Scientist: The target is a RelE/ParE family toxin of a type II toxin-antitoxin system from Sphingomonadales: MTKFRLTPEVDSDLEDIADYIIRDNPERALSFVDEVVAKFRVIGERPESFPLVEGLPWPLRSALHGNYRILFEIIDDLPHILRVIHGARDIDSLF

The starting binder is a nanobody: QVQLQESGGGLVQAGGSLRLSCAASGNRSSLFIMGWYRQAPGKEREFVAAIIGSRTTLYADSVKGRFTISRDNAKNTVYLQMNSLKPEDTAVYYCASWSGGYWGQGTQVTVSS

Computed backbone of the complex, before any changes:
Amino acid sequence: MTKFRLTPEVDSDLEDIADYIIRDNPERALSFVDEVVAKFRVIGERPESFPLVEGLPWPLRSALHGNYRILFEIIDDLPHILRVIHGARDIDSLF
Amino acid sequence: QVQLQESGGGLVQAGGSLRLSCAASGNRSSLFIMGWYRQAPGKEREFVAAIIGSRTTLYADSVKGRFTISRDNAKNTVYLQMNSLKPEDTAVYYCASWSGGYWGQGTQVTVSS
């Protein structure tokens, strides 16, 4: 049973990240995406252990993995993973 | 649960071609990275090819230009087209799902000189 949902944007985000990494380190592209997907399962198990993003009008949470942030919200006790973005990006510009 | 079923192996002469198939079932995140490993007798299992999502592919140096990985998301099926086969390609080929550590039972490919 999957304890989270993914938006289509996450698939595109992961493909873009993999394309970026593959230029210099193909094996790392595989391992990094695999680690991010594993992090989705951790979020699904304990979503409230991840901090709220400050300054937003709704309860968006983030989990860190490397230089990337996994953004999600909890809807009816189920985390919905919305984006995977580089940590330097401005969250407000995405929504 | 992830389930993987390979098919398409067999005996082929050097220079020939085979197409392997892997029928997969599982949730989308568990199938996001799919690919192939192979293991020849007395050797360690080695990476052959992978596809990330729907478009990003990578290959071991030993198969670049000869093998092509692809997938049909509507059928949850991953393919390995193997051209210009050499005796050193002889191995059991395993379909794999990276995210769950799942492997199929393997399919034998034998390339005769």

Where does it sit?

Colleague: On a mostly helical face. Numbering each chain sequentially, the target offers nonpolar L14, A18, I22, P26, L30 and V33, acidic D11, E15, D16, D19 and D34, and basic R41. The binder's CDR1 and CDR2 make most of the contact, and CDR1 also reaches the target's N-terminal loop. All structures here are modeled, so every effect on binding is a prediction.

Scientist: What does the first round, T56I in the binder's CDR2, do?

Colleague: Predicted affinity rises. Threonine hydrogen-bonds to target D19, whereas isoleucine packs against E15, A18 and D19. The binder's R55 also loses its salt bridge to D19, so the added packing appears to outweigh two polar interactions. I56 carries forward.

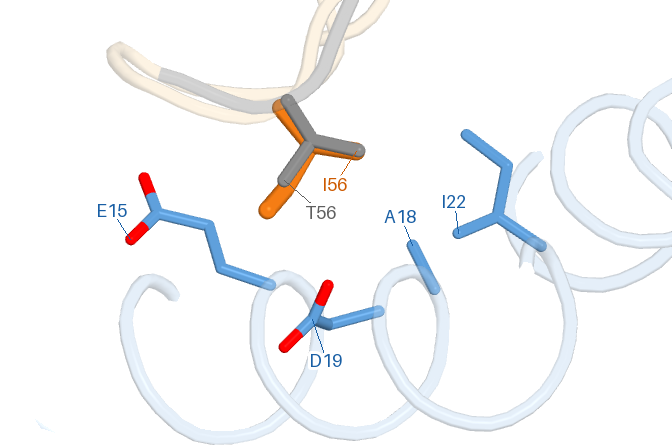
T56I beside target E15, A18, D19 and I22, with the old side chain gray, the new one orange and target residues blue. Dashes in these pictures mark polar contacts in a single prediction; only those that persist from model to model count as bonds in the text.

Scientist: What about S54E, in the same loop?

Colleague: It ranks level with the best design so far, so serine stays. The side-chain hydrogen bond to target E15 disappears while the backbone one survives, suggesting that the serine hydroxyl contributes little.

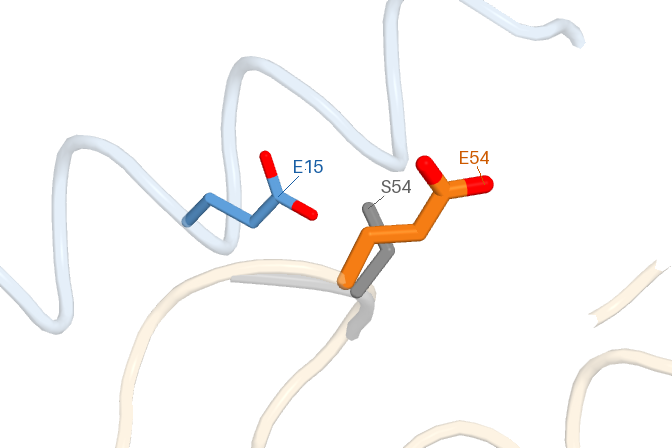
S54E beside target E15.

Scientist: And F32K in CDR1?

Colleague: Predicted affinity falls sharply. Phenylalanine rests against target D11, L14 and V33, while the lysine variant has no reliable placement on the target. Putting a charge where a ring covers leucine and valine is probably costly, even with an aspartate nearby.

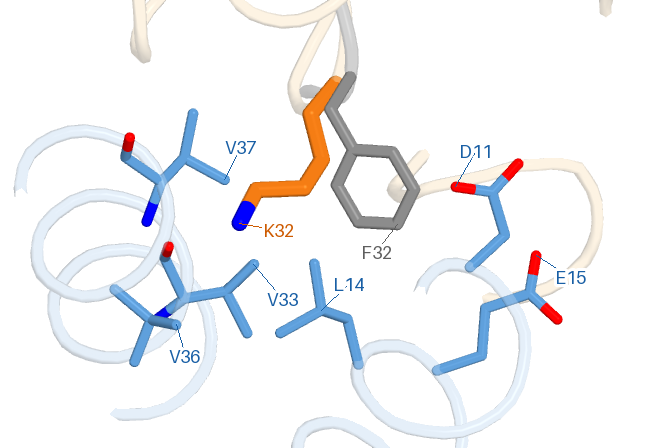
F32K laid onto the earlier design's pose, near target D11, L14, E15 and V33.

Scientist: How does R55N in CDR2 fare?

Colleague: It ranks lower. Arginine lies along target E15 and forms salt bridges with E15 and D16. Asparagine, short and neutral, only grazes E15, so this acidic patch seems to reward reach and positive charge.

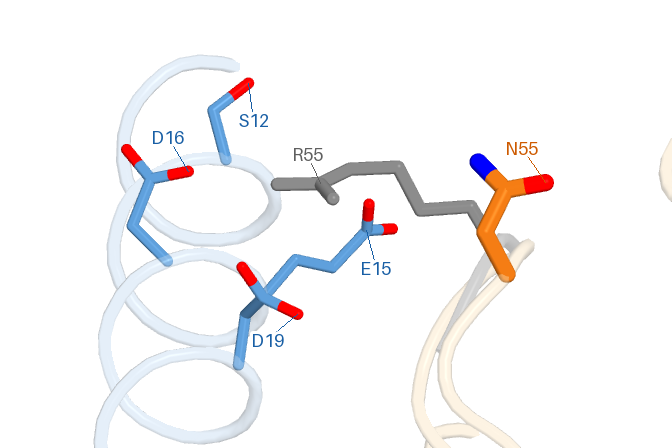
R55N near target S12, E15, D16 and D19.

Scientist: What happens with I52L, also in CDR2?

Colleague: Predicted affinity falls. Leucine keeps isoleucine's contacts with target A18, L30 and V33 and adds E15, so lost contacts are not the explanation. Isoleucine branches closer to the backbone, which may suit this space better.

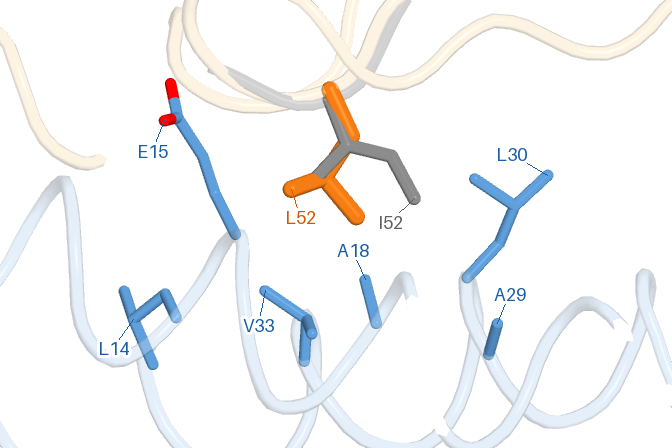
I52L among target L14, E15, A18, A29, L30 and V33.

Scientist: What does S30D in CDR1 give?

Colleague: A rise in predicted affinity. Serine hardly reaches target R41, but aspartate forms a salt bridge with it, the likely source of the gain. The binder's I52 also picks up target A29. The best design so far now carries D30 and I56.

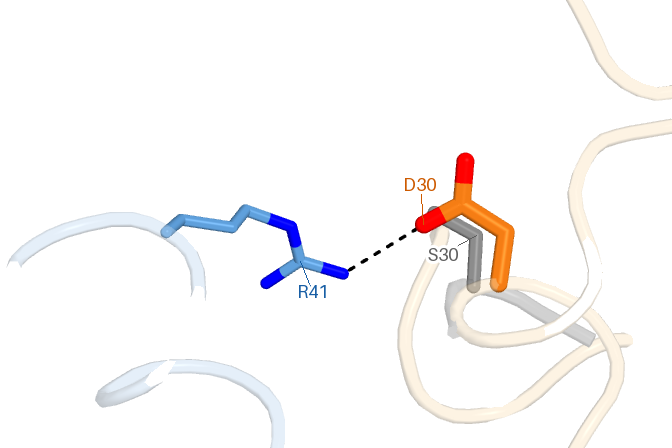
S30D beside target R41.

Scientist: How about F32Y?

Colleague: That ranks far lower. Tyrosine still packs against target D11, L14 and V33 and adds a hydrogen bond to the D11 backbone, while the binder's N27 gains one to target T2. Those contacts don't explain the drop. Given the lysine result, this position may tolerate polar groups poorly.

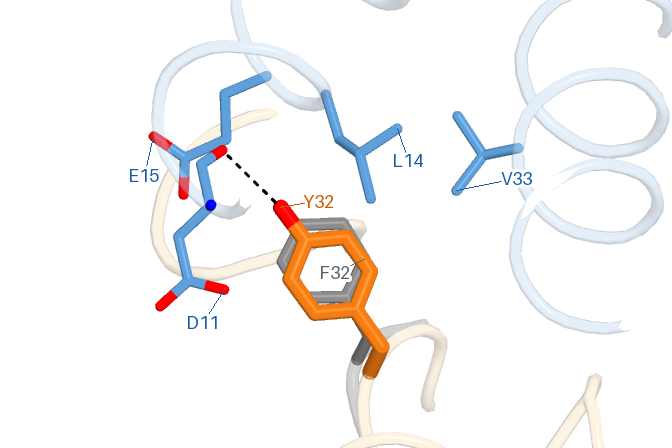
F32Y among target D11, L14, E15 and V33.

Scientist: And G100Y in CDR3?

Colleague: Predicted affinity holds steady, and glycine stays. Glycine just brushes target R41, and tyrosine finds no lasting contact, so its ring seems to offer the interface nothing. Elsewhere, the N27 hydrogen bond to target T2 appears and one from S54 to target E15 goes.

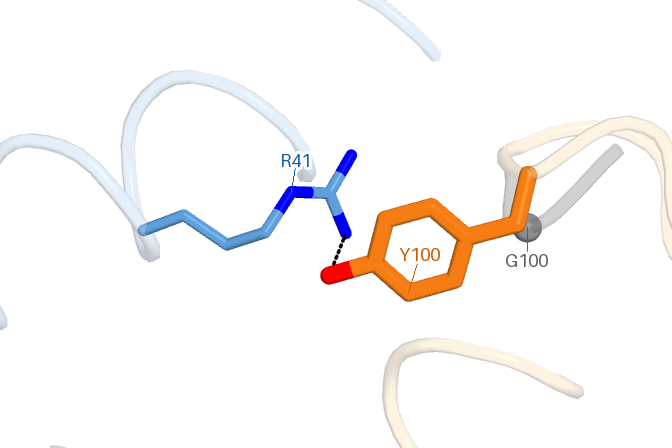
G100Y near target R41.

Scientist: What comes of I56T, restoring the original residue?

Colleague: The design ranks lower. Threonine regains its hydrogen bond to target D19, and the binder's R55 regains its salt bridge there, but packing at position 56 shrinks from target E15, A18 and D19 to A18 alone. With D30 present, the predictions still prefer isoleucine.

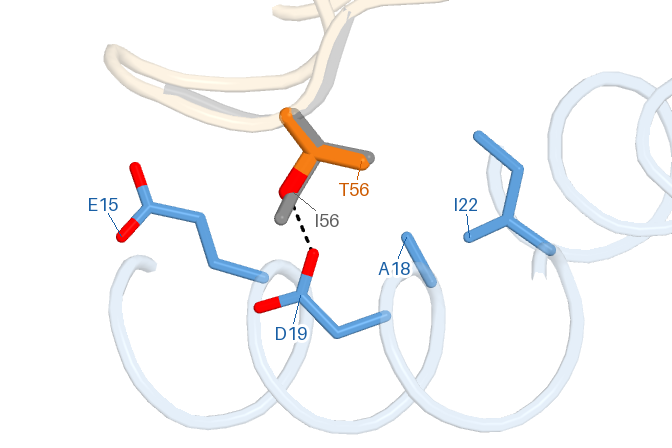
I56T beside target E15, A18, D19 and I22.

Scientist: What about I33Y in CDR1?

Colleague: Predicted affinity falls steeply. Isoleucine packs against target V33 and D34, and tyrosine adds L30. However, the binder's I52 loses target V33, and its I56 loses target A18. The bulky ring may gain its contact by displacing CDR2.

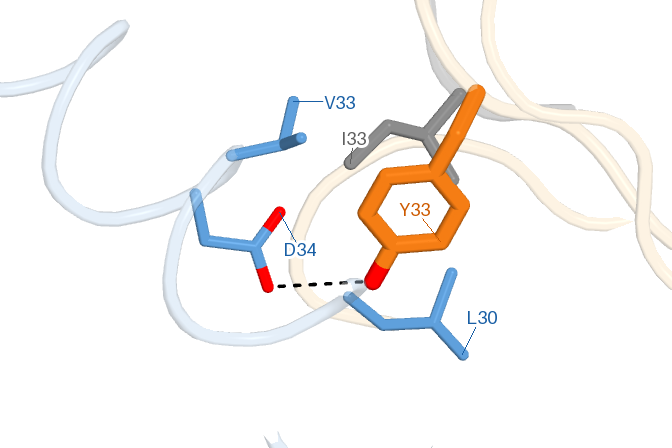
I33Y beside target L30, V33 and D34.

Scientist: Does T57V in CDR2 change anything?

Colleague: The ranking is about the same, so threonine remains. Either side chain only skims target I22, so trading a hydroxyl for a methyl probably has little to act on. The binder's I52 loses target A29 without evident cost.

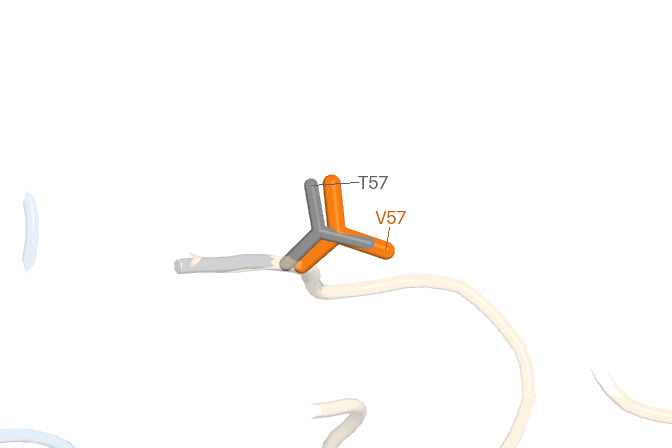
T57V, with no target residue close enough to be drawn.

Scientist: And I52P?

Colleague: It ranks much lower. Isoleucine sits against target A18, A29, L30 and V33, but with proline the models give no dependable binding arrangement. Proline has less reach and restricts the backbone, so it could disturb both the packing and the shape of CDR2.

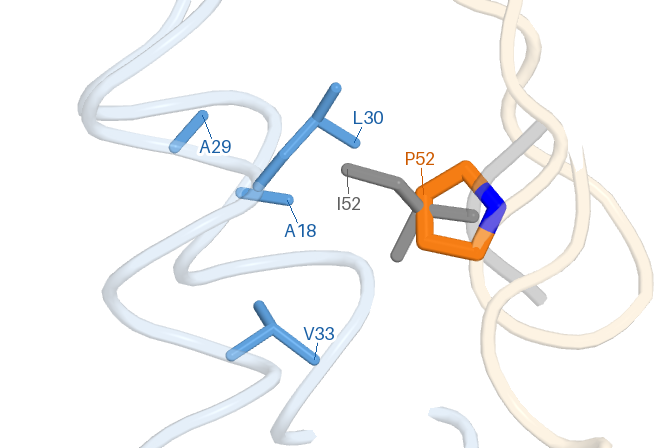
I52P near target A18, A29, L30 and V33.

Scientist: How does R55V compare?

Colleague: Predicted affinity falls. Valine still packs against target E15 but cannot form the salt bridges to E15 and D16, and the binder's S54 loses a hydrogen bond to E15. Both neutral replacements for arginine rank lower, which points to its charge and length.

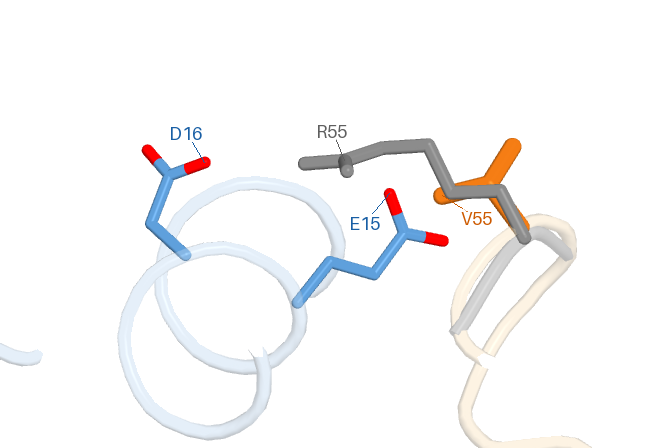
R55V near target E15 and D16.

Scientist: What does S54L do?

Colleague: It leaves predicted affinity about unchanged and is not kept. Like glutamate, leucine retains only the backbone hydrogen bond to target E15. Three quite different side chains rank alike, as expected if this position works mainly through its backbone.

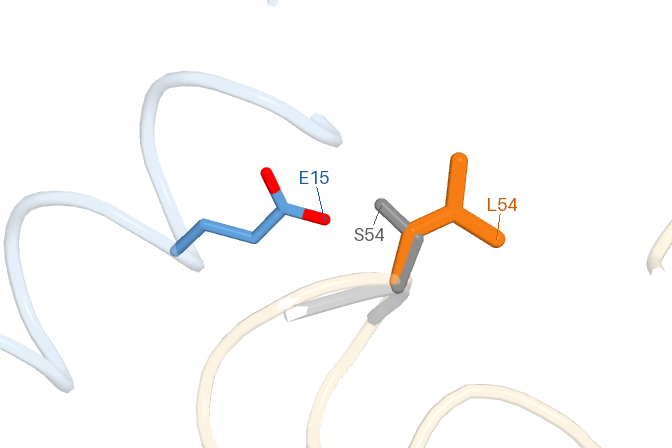
S54L beside target E15.

Scientist: And L58K, also in CDR2?

Colleague: There is a large fall in predicted affinity. Leucine covers target I22, P26 and L30, while lysine keeps only P26. This nonpolar patch offers no partner for a charge, and extra contact between the binder's N27 and target T2 does not appear to compensate.

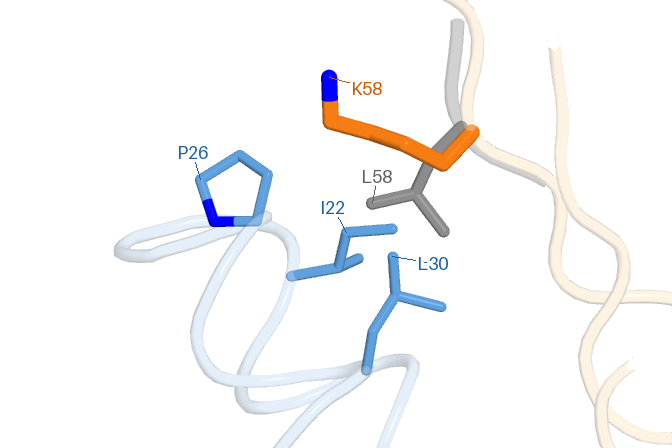
L58K beside target I22, P26 and L30.

Scientist: What about T57I?

Colleague: It ranks neither higher nor lower, so threonine stays again. Even the larger isoleucine makes only glancing contact with target I22. As with valine, the side chain seems too peripheral to matter.

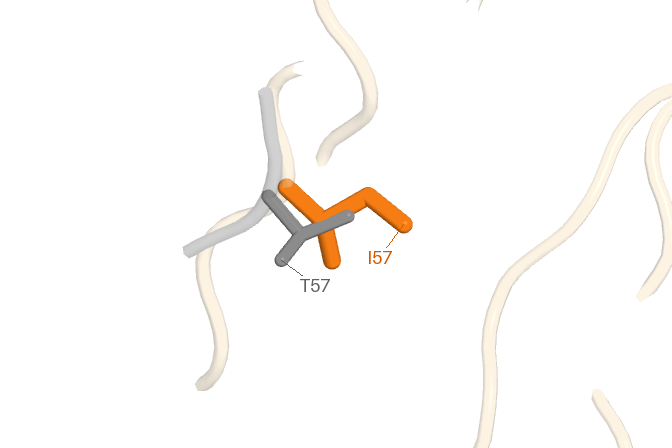
T57I, with no target residue near enough to show.

Scientist: How does I56D turn out?

Colleague: Predicted affinity falls a long way. Aspartate gives up target E15, touches A18, D19 and I22, and hydrogen-bonds to the D19 backbone, while the binder's R55 recovers its salt bridge to D19. But the new negative charge sits close to that of D19. Repulsion could explain why the drop is larger than with neutral threonine.

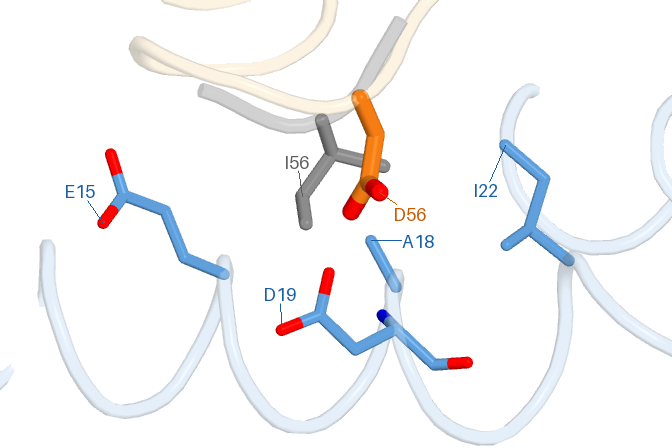
I56D beside target E15, A18, D19 and I22.

Scientist: And W98V in CDR3?

Colleague: That ranks higher, and V98 joins D30 and I56 in the best design so far. Tryptophan lightly touches target L30 and D34, and valine only D34. The binder's I52 loses target A29, and its S99 loses a hydrogen bond to target D34. These contacts don't account for the gain, though a smaller residue might let the loop settle more easily.

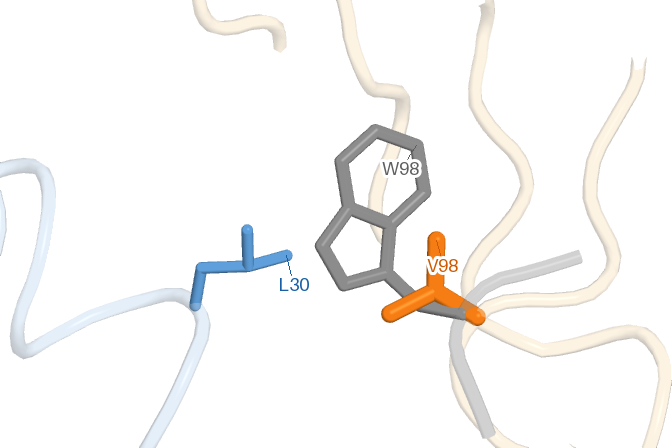
W98V near target L30.

Scientist: What happens with S29K in CDR1?

Colleague: Predicted affinity falls heavily. Serine packs against target F4, and lysine extends to T2 and R41 as well. That brings two positive charges together, probably to the design's cost, right where the binder's D30 pairs with target R41.

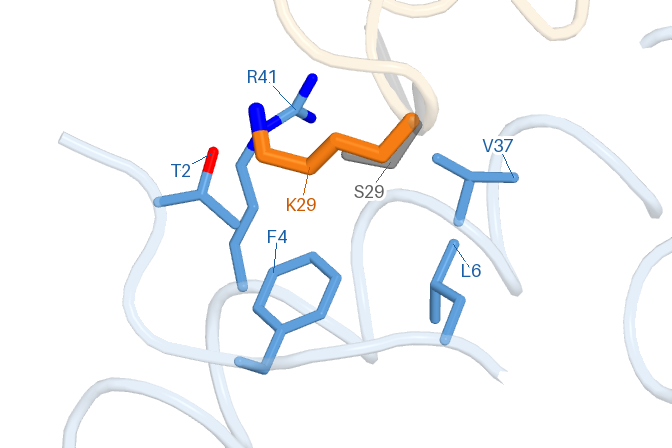
S29K among target T2, F4, L6, V37 and R41.

Scientist: Which design is best overall?

Colleague: The one with T56I, S30D and W98V, which ranks far higher than the start and has a confidently predicted interface: QVQLQESGGGLVQAGGSLRLSCAASGNRSDLFIMGWYRQAPGKEREFVAAIIGSRITLYADSVKGRFTISRDNAKNTVYLQMNSLKPEDTAVYYCASVSGGYWGQGTQVTVSS

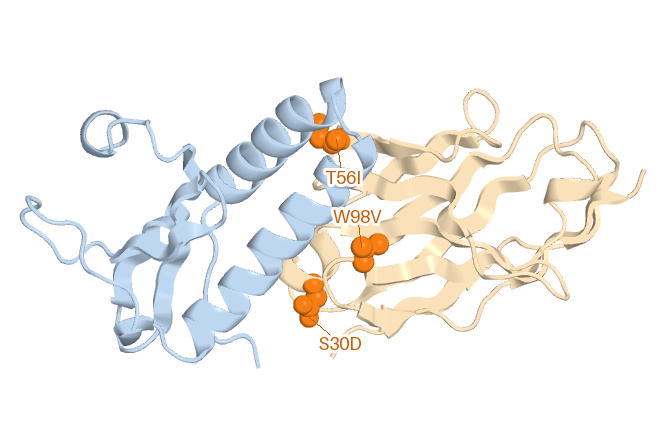
The whole final complex, with the target pale blue, the binder pale orange and the side chains that differ from the start as orange spheres.

Scientist: So what does this target want from a binder?

Colleague: The predictions favor a closely fitted nonpolar center. The binder's F32 covers target L14 and V33, its I33 and I52 meet target L30 and V33, its I56 lies over target A18, and its L58 covers target I22 and P26. Shape seems to matter too, since even F32Y and I52L rank lower.

Around that center, they favor complementary charges: the binder's R55 against target E15 and D16, and its D30 against target R41. The binder's R28 pairs with target D11, though no round tests it. Valine is preferred to tryptophan at binder position 98, while positions 54, 57 and 100 tolerate the changes tried.

The predictions disfavor lysine on the nonpolar patches at binder positions 32 and 58, tyrosine at 33, proline at 52, and like charges placed together, as with the binder's D56 beside target D19 or its K29 beside target R41.